Client: Which surface of the target does this antibody Fv cover?

Consultant: A patch of helices, strands and loops on the BRCT domain of DNA ligase from Coprothermobacter proteolyticus, mixing hydrophobic and charged side chains. Every structure and binding outcome here is computed rather than measured.

Client: The target sequence is: SIEGPLKGLTFVFTGTLTSMSRGDAAKLVQSLGGKVASSVSKNVDYVVVGEDPGSKLDKAQKLGLTIIDEEAFLKMVKREHNG

The starting binder is: VH: EVQLVQSGAEVKKPGESLKISCKGSGYSDFLGNIGWVRQMPGKGLEWMGIIFAYNSNTSYSPSFQGQVTISADKSITTAYLQWSSLKASDTAMYYCARPGRGTIYDYWGQGTLVTVSS VL: DIVMTQTPLSSPVTLGQPASISCRSSQSLVDSDGYTFLSWLQQRPGQPPRLLIYDVSNRASGVPDRFSGSGAGTDFTLKISRVEAEDVGVYYCMQTLQFPYTFGGGTKVEIK

Co-folded model of the target and the binder:
């Protein structure tokens, strides 16, 4: 849990996830070695978009950050967790 | 790990349609944000536009608005660049690219050469 | 649109000697958070572009330390401290502050 497949990666969540709370998603990322930020910046690797996203999405698009939906996020963490 | 593999070279005549592809592969099987870049023979790079695969929203460079269509099918992790009616001036190399860690275009496809001649 | 102007157009360089490439933007590339959205790309003959430098001065993964970037605001420089044969190609600056993203016109580095 100290080292992990998401080491060095920073995630931001925006909108409502359908499979888990954003708090639980943050814990999952952290358990895989990743970081979670509360705001969008150039240091963010992935912006995970749930339902009804807010202003974070607009900023993420302007900064050209990698934006993925919840399904893509779950596939990413399932492979890291299972593999 | 992440790769962008583009469809093969095309030789076309003016007025024909064409759709070229950019397939993403690698960890987690997601496409992300795909940009398209044109390079005419012997010339520099020109940004054509971008698609956000999660909702298929696009933004085009003004020079390319109405000239091409950018689309994606995230179920097969593929982005597309499409012309309804090619012109000789469309002869160029076309690259797709996507962001990496804190960067806009860290991953590039190998390019698709499109030749349009009468 | 933000215009990116590169100089020189061509830079013939003796092996082992330095090269310096300038890029100027028509407006500041600094956002309200203080980030500067300037990258450098390398395109070797017959190959797709490759990211060299992002955020003005950060080398991308696998890029040798002979490449360095510097600058601020509207004026940016890419330097190659000792040019090697593999460095032959065209170098582009690129701004990603706002759509449409724009490239400089390119600088061809060649061995003389």
């Amino acid at each position: 849990s100290i080292e992990g497949p998401l080491k060095g990666l920073t995630f931001v969540f925006t909108g409502t996830l359908t499979s888990m709370s954003r708090g639980d998603a943050a814990k999952l990322v952290q358990s895989l070695g990743g970081k979670v930020a509360s705001s969008v910046s150039k240091n963010v690797d992935y912006v995970v978009v749930g339902e009804d996203p807010g202003s974070k999405l607009d900023k993420a698009q302007k900064l050209g950050l990698t934006i993925i939906d919840e399904e893509a996020f779950l596939k990413m963490v399932k492979r890291e967790h299972n593999g | 790990e992440v790769q962008l593999v583009q469809s093969g070279a095309e030789v076309k005549k003016p007025g024909e349609s064409l759709k070229i592809s950019c397939k993403g592969s690698g960890y987690s099987d997601f496409l992300g944000n795909i940009g398209w870049v044109r390079q005419m023979p012997g010339k520099g790079l020109e940004w054509m536009g971008i698609i956000f695969a999660y909702n298929s929203n696009t933004s085009y460079s003004p020079s390319f608005q109405g000239q091409v269509t950018i689309s994606a099918d995230k179920s097969i992790t593929t982005a597309y660049l499409q012309w309804s009616s090619l012109k000789a001036s469309d002869t160029a190399m076309y690259y797709c690219a996507r962001p990496g860690r804190g960067t806009i275009y860290d991953y590039w496809g190998q390019g698709t050469l499109v030749t349009v001649s009468s | 649109d933000i215009v990116m102007t590169q100089t020189p157009l061509s830079s013939p360089v003796t092996l082992g000697q330095p090269a310096s490439i300038s890029c100027r933007s028509s407006q500041s590339l600094v956002d309200s958070d203080g980030y500067t959205f300037l990258s450098w790309l390398q395109q070797r003959p017959g190959q797709p572009p490759r990211l060299l430098i992002y955020d003005v001065s950060n080398r991308a993964s696998g890029v040798p330390d002979r490449f360095s970037g510097s600058g601020a605001g509207t004026d940016f420089t890419l330097k190659i401290s000792r040019v090697e044969a593999e460095d032959v190609g065209v170098y582009y600056c690129m701004q990603t502050l706002q759509f449409p993203y724009t490239f400089g016109g390119g600088t061809k580095v060649e061995i003389k």

Consultant: That is our first reference, the best design so far. H: and L: mark the binder's heavy and light chains, and target residues have no prefix. Numbering runs sequentially along each chain.

Client: How does H:S28T + H:G102D + L:Y35I fare against the reference?

Consultant: It is predicted to fare worse. In the reference, L:Tyr35 rests against Lys42, while H:Ser28 grazes Arg79 and H:Gly102 grazes Lys42. The mutant has no reliable pose, and no single replacement can be blamed.

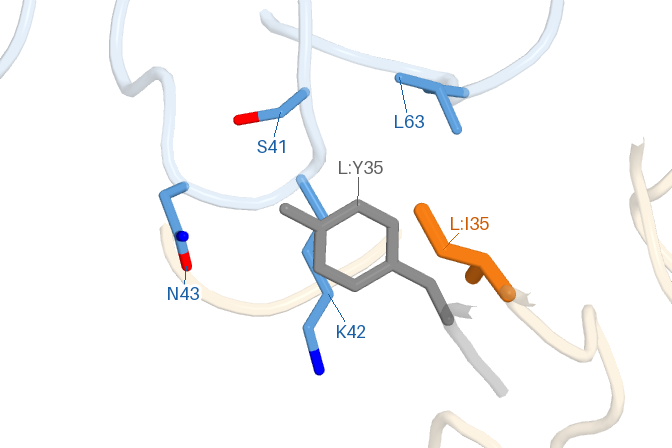
L:Y35I near Ser41, Lys42, Asn43 and Leu63, with the old side chain gray, the new one orange and target residues blue. In every panel, a dashed line is a polar contact in that particular model; the text counts only contacts that most of the models share.

Client: With H:G102E + L:D33Y, would the complex be more or less stable?

Consultant: Less stable, by prediction. Tyrosine cannot keep L:Asp33's salt bridge to Lys59, and glutamate adds bulk near Lys42. Either could matter, but the new geometry is uncertain.

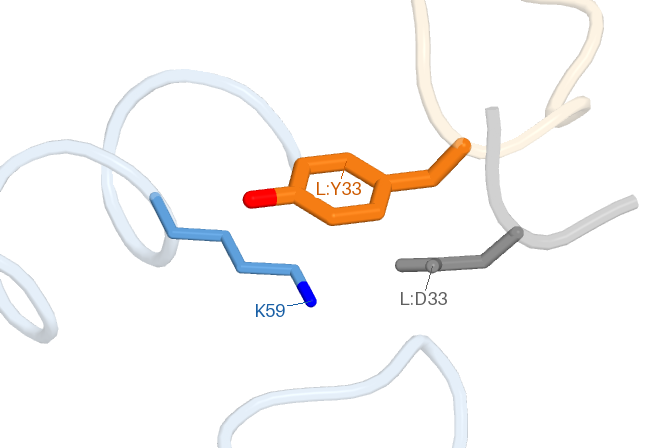
L:D33Y beside the target's Lys59.

Client: Does H:S28G + H:N57D + L:Y101W improve binding?

Consultant: Yes, predicted binding goes up, and this becomes the reference. H:Gly28 grazes Arg79 as serine does, neither residue at H:57 makes a lasting contact, and L:Trp101 loses tyrosine's faint touch on Gln61. These contacts don't explain the gain.

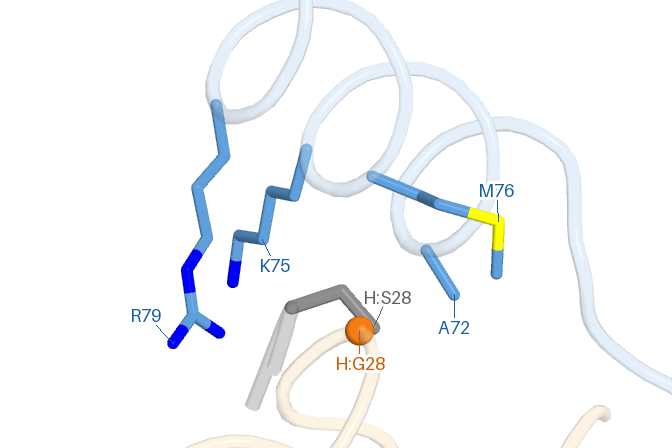
H:S28G near Ala72, Lys75, Met76 and Arg79.

Client: How does H:F52S compare?

Consultant: It fares far worse in the predictions. H:Phe52 lies against Gln61 and Ile67, whereas the serine mutant cannot be placed confidently. This lone replacement suggests that a small polar side chain cannot supply the ring's broad packing surface.

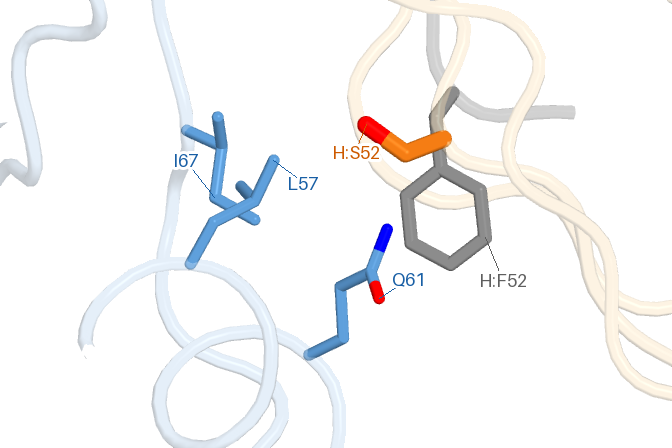
H:F52S with Leu57, Gln61 and Ile67.

Client: Would H:R101I + L:F37E make the complex more or less stable?

Consultant: Far less stable, as modelled. H:Arg101 forms a salt bridge with Asp45, packs against it and Leu9, and hydrogen-bonds to Gly8's backbone. L:Phe37 leans on Leu63. Isoleucine cannot make those polar bonds, but with two replacements and no dependable pose, the cause stays open.

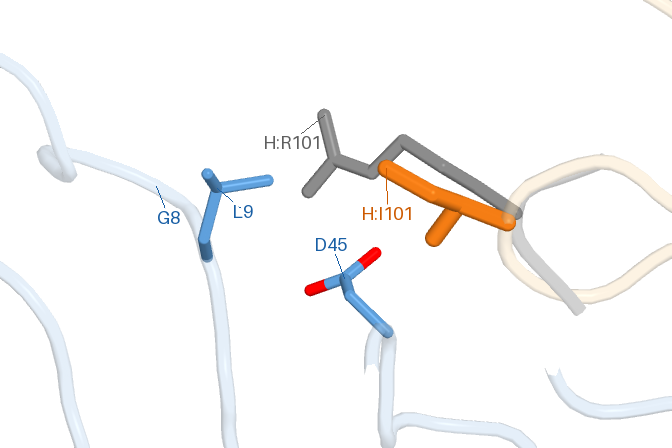
H:R101I laid onto the reference pose, near Gly8, Leu9 and Asp45.

Client: Does H:G28N + H:Y54T + H:R101Y bind better?

Consultant: No, predicted binding is far worse, with no trustworthy pose. The reference's H:Tyr54 covers hydrophobic Val49, Leu57 and Ile67, which threonine may be too short to span. The charge facing Asp45 also goes, and H:28 gains a side chain near Arg79.

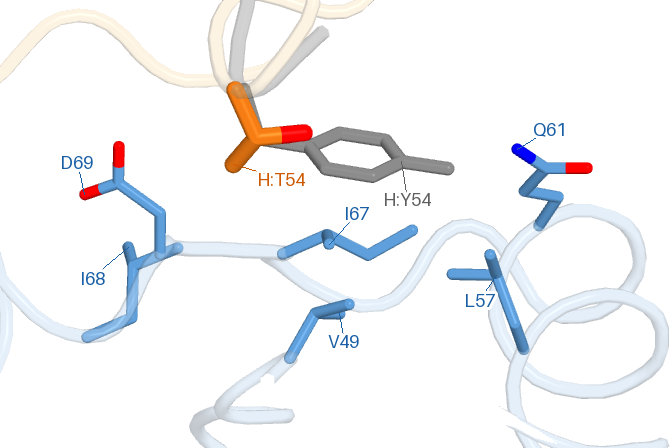
H:Y54T laid onto the reference pose, near Val49, Leu57 and Ile67.

Client: How does L:L97K fare?

Consultant: About equally, by computation, so the reference stays. Leucine and lysine both merely brush Lys62, suggesting a peripheral position. Elsewhere, H:Ile104 stops packing against Gly64.

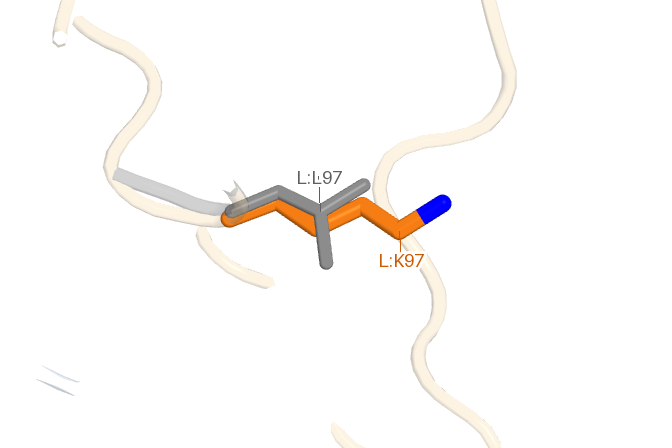
L:L97K, with the old binder laid onto the new pose and no target residue close enough to draw.

Client: What would H:Y54V + L:D55E do to the complex's stability?

Consultant: It is expected to fall sharply. Valine offers Val49, Leu57 and Ile67 less surface than tyrosine. L:Asp55 packs and forms a salt bridge with Lys42, and glutamate keeps that charge but lengthens its reach. The mutant's own contacts are unresolved.

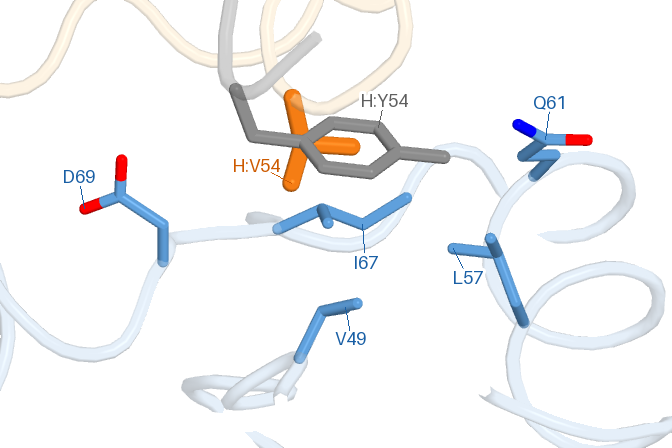
H:Y54V facing Val49, Leu57 and Ile67.

Client: Does H:Y54W + H:P99L + L:F37V strengthen binding?

Consultant: No, modelled binding is worse, and no clear pose emerges. The replacements alter H:Tyr54 on its hydrophobic patch, H:Pro99 on Gly64 and L:Phe37 on Leu63. All the new side chains are hydrophobic, so shape probably matters too.

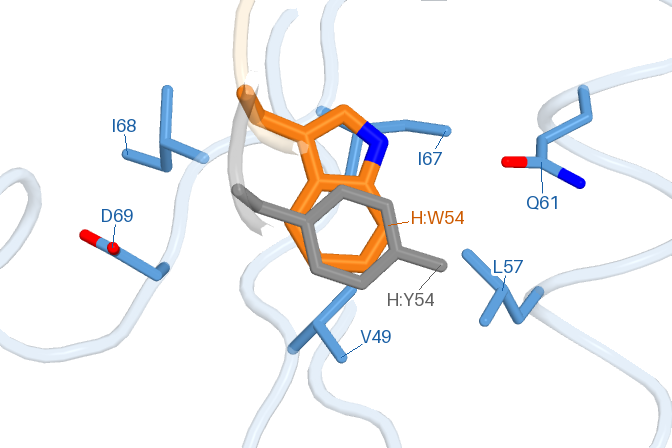
H:Y54W alongside Val49, Leu57 and Ile67.

Client: How does H:R98H + H:G102E compare with the reference?

Consultant: It is predicted to fare worse. H:His98 skims Thr66 as arginine does, while H:Glu102 loses glycine's slight contact with Lys42 instead of pairing with that lysine. Neighbouring H:Arg101 loses its salt bridge to Asp45, perhaps because the loop shifts.

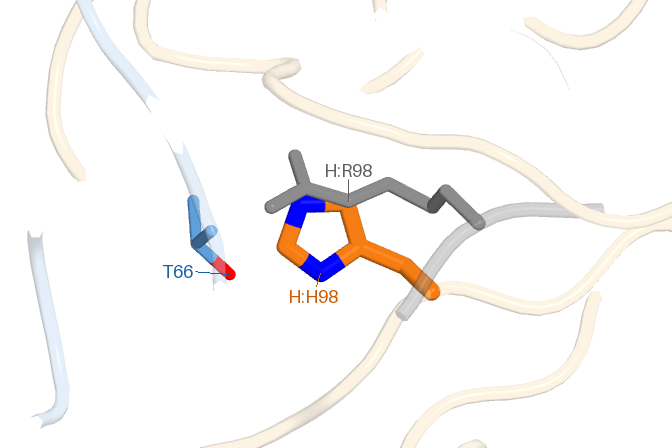
H:R98H beside Thr66.

Client: If H:I104T went in, would the complex be more or less stable?

Consultant: More stable, by prediction, making it the new reference. Isoleucine packs against Gly64, whereas threonine has no persistent contact. However, H:Phe52 now reaches Gly64 and H:Phe30 reaches Ala72, so the smaller residue may let the binder settle differently. The gain comes despite losing the bridge from H:Arg101 to Asp45.

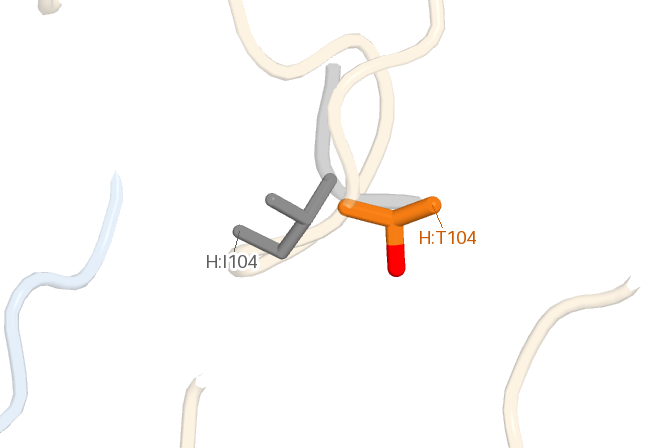
H:I104T, with the old binder laid onto the new pose and no target residue close enough to draw.

Client: Does H:R101H + L:F37E help binding?

Consultant: Yes, computed binding rises, and both are carried forward. Histidine, like arginine in this background, only brushes Asp45. L:Phe37 by now rests on Lys42, and glutamate keeps that packing while adding a salt bridge. New packing also joins H:Tyr27 to Tyr46, H:Thr103 to Gly64 and L:Asp33 to Ser41. Charge pairing plausibly helps, but L:F37E also appears in the far worse mutant with H:R101I, so its partner or background seems to matter.

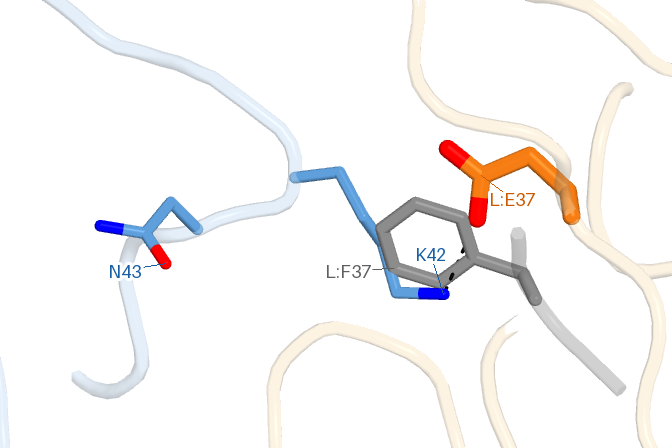
L:F37E next to Lys42 and Asn43.

Client: How does H:Y27D + H:G102Y + H:T103V fare?

Consultant: Worse, in the predictions. H:Asp27 gives up tyrosine's packing on Leu9, Tyr46, Met76 and Glu80, and H:Tyr102 loses glycine's backbone hydrogen bond to Asp45. H:Val103 keeps threonine's contacts with Lys42 and Gly64 and adds Leu65, while H:His101 gains a hydrogen bond to Asp45. Apparently the gains don't compensate.

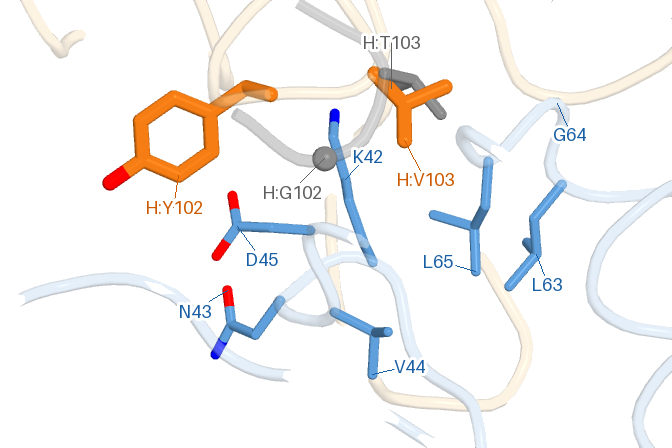
H:T103V + H:G102Y near Lys42, Asp45, Gly64 and Leu65.

Client: Would H:G28Y + H:G32Y + H:F52Y leave the complex more or less stable?

Consultant: Far less stable, as modelled. Both glycines hardly meet the target, whereas H:Tyr28 packs against Met76, Arg79 and Glu80, and H:Tyr32 against Tyr46 and Thr66, each adding a hydrogen bond. H:Tyr52 bonds to Gln61's backbone but leaves Gly64. Meanwhile, H:Tyr27 moves from Leu9 and Tyr46 to Arg79, and H:Asn33 loses its bond to Gly64's backbone. The added bulk may displace more useful contacts.

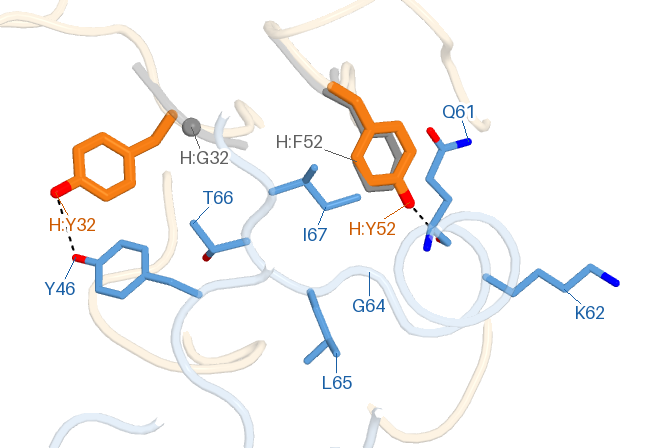
H:F52Y + H:G32Y with Tyr46, Gln61, Gly64, Thr66 and Ile67.

Client: Does H:N33Q + H:H101R bind better?

Consultant: No, it is expected to bind far worse. H:Asn33 hydrogen-bonds to the backbones of Gly64 and Leu65, a spacing that longer glutamine may not fit. H:His101 only skims Asp45, but arginine's effect can't be separated out, and the mutant's placement is uncertain.

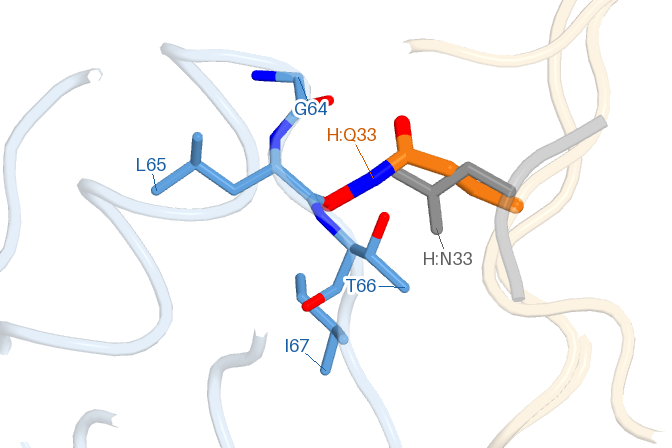
H:N33Q near Gly64, Leu65, Thr66 and Ile67.

Client: Which design is best overall?

Consultant: The one carrying H:S28G + H:N57D + H:R101H + H:I104T + L:F37E + L:Y101W. Its predicted binding is far better than the start's, with moderate confidence in the interface.

Its sequence is: VH: EVQLVQSGAEVKKPGESLKISCKGSGYGDFLGNIGWVRQMPGKGLEWMGIIFAYNSDTSYSPSFQGQVTISADKSITTAYLQWSSLKASDTAMYYCARPGHGTTYDYWGQGTLVTVSS VL: DIVMTQTPLSSPVTLGQPASISCRSSQSLVDSDGYTELSWLQQRPGQPPRLLIYDVSNRASGVPDRFSGSGAGTDFTLKISRVEAEDVGVYYCMQTLQFPWTFGGGTKVEIK

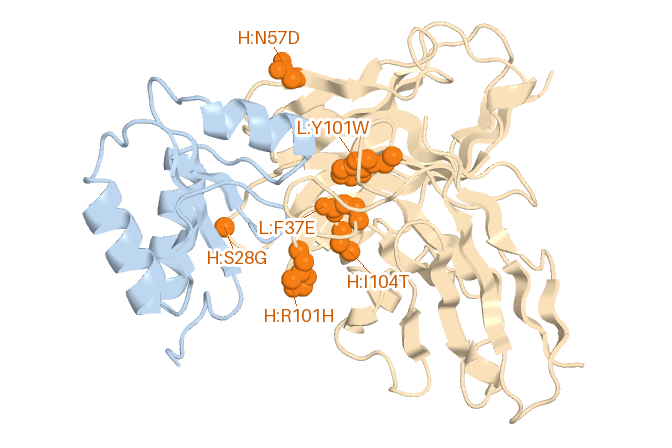
The final complex, with the target pale blue, the binder pale orange and side chains that differ from the start as orange spheres.

Client: What does this target want from a binder?

Consultant: The predictions favor aromatic rings over its hydrophobic surfaces: H:Tyr27 and H:Phe30 around Tyr46 and Met76, H:Phe52 against Gln61, Gly64 and Ile67, and H:Tyr54 over Val49, Leu57 and Ile67. Of these, only H:Phe52 is tested alone.

They also favor acids facing its basic residues, with L:Glu37 and L:Asp55 at Lys42, L:Asp33 at Lys59 and H:Asp29 at Arg79, while H:Lys74 pairs with Asp69. The short amide of H:Asn33 appears to suit the backbone of Gly64 and Leu65, and threonine is preferred to isoleucine at H:104.

They argue against serine at H:52 and, from combined replacements only, against changing H:Tyr54 or H:Gly102, or crowding H:28 and H:32 with large rings. Extra contacts seem a poor trade when they disturb the existing fit.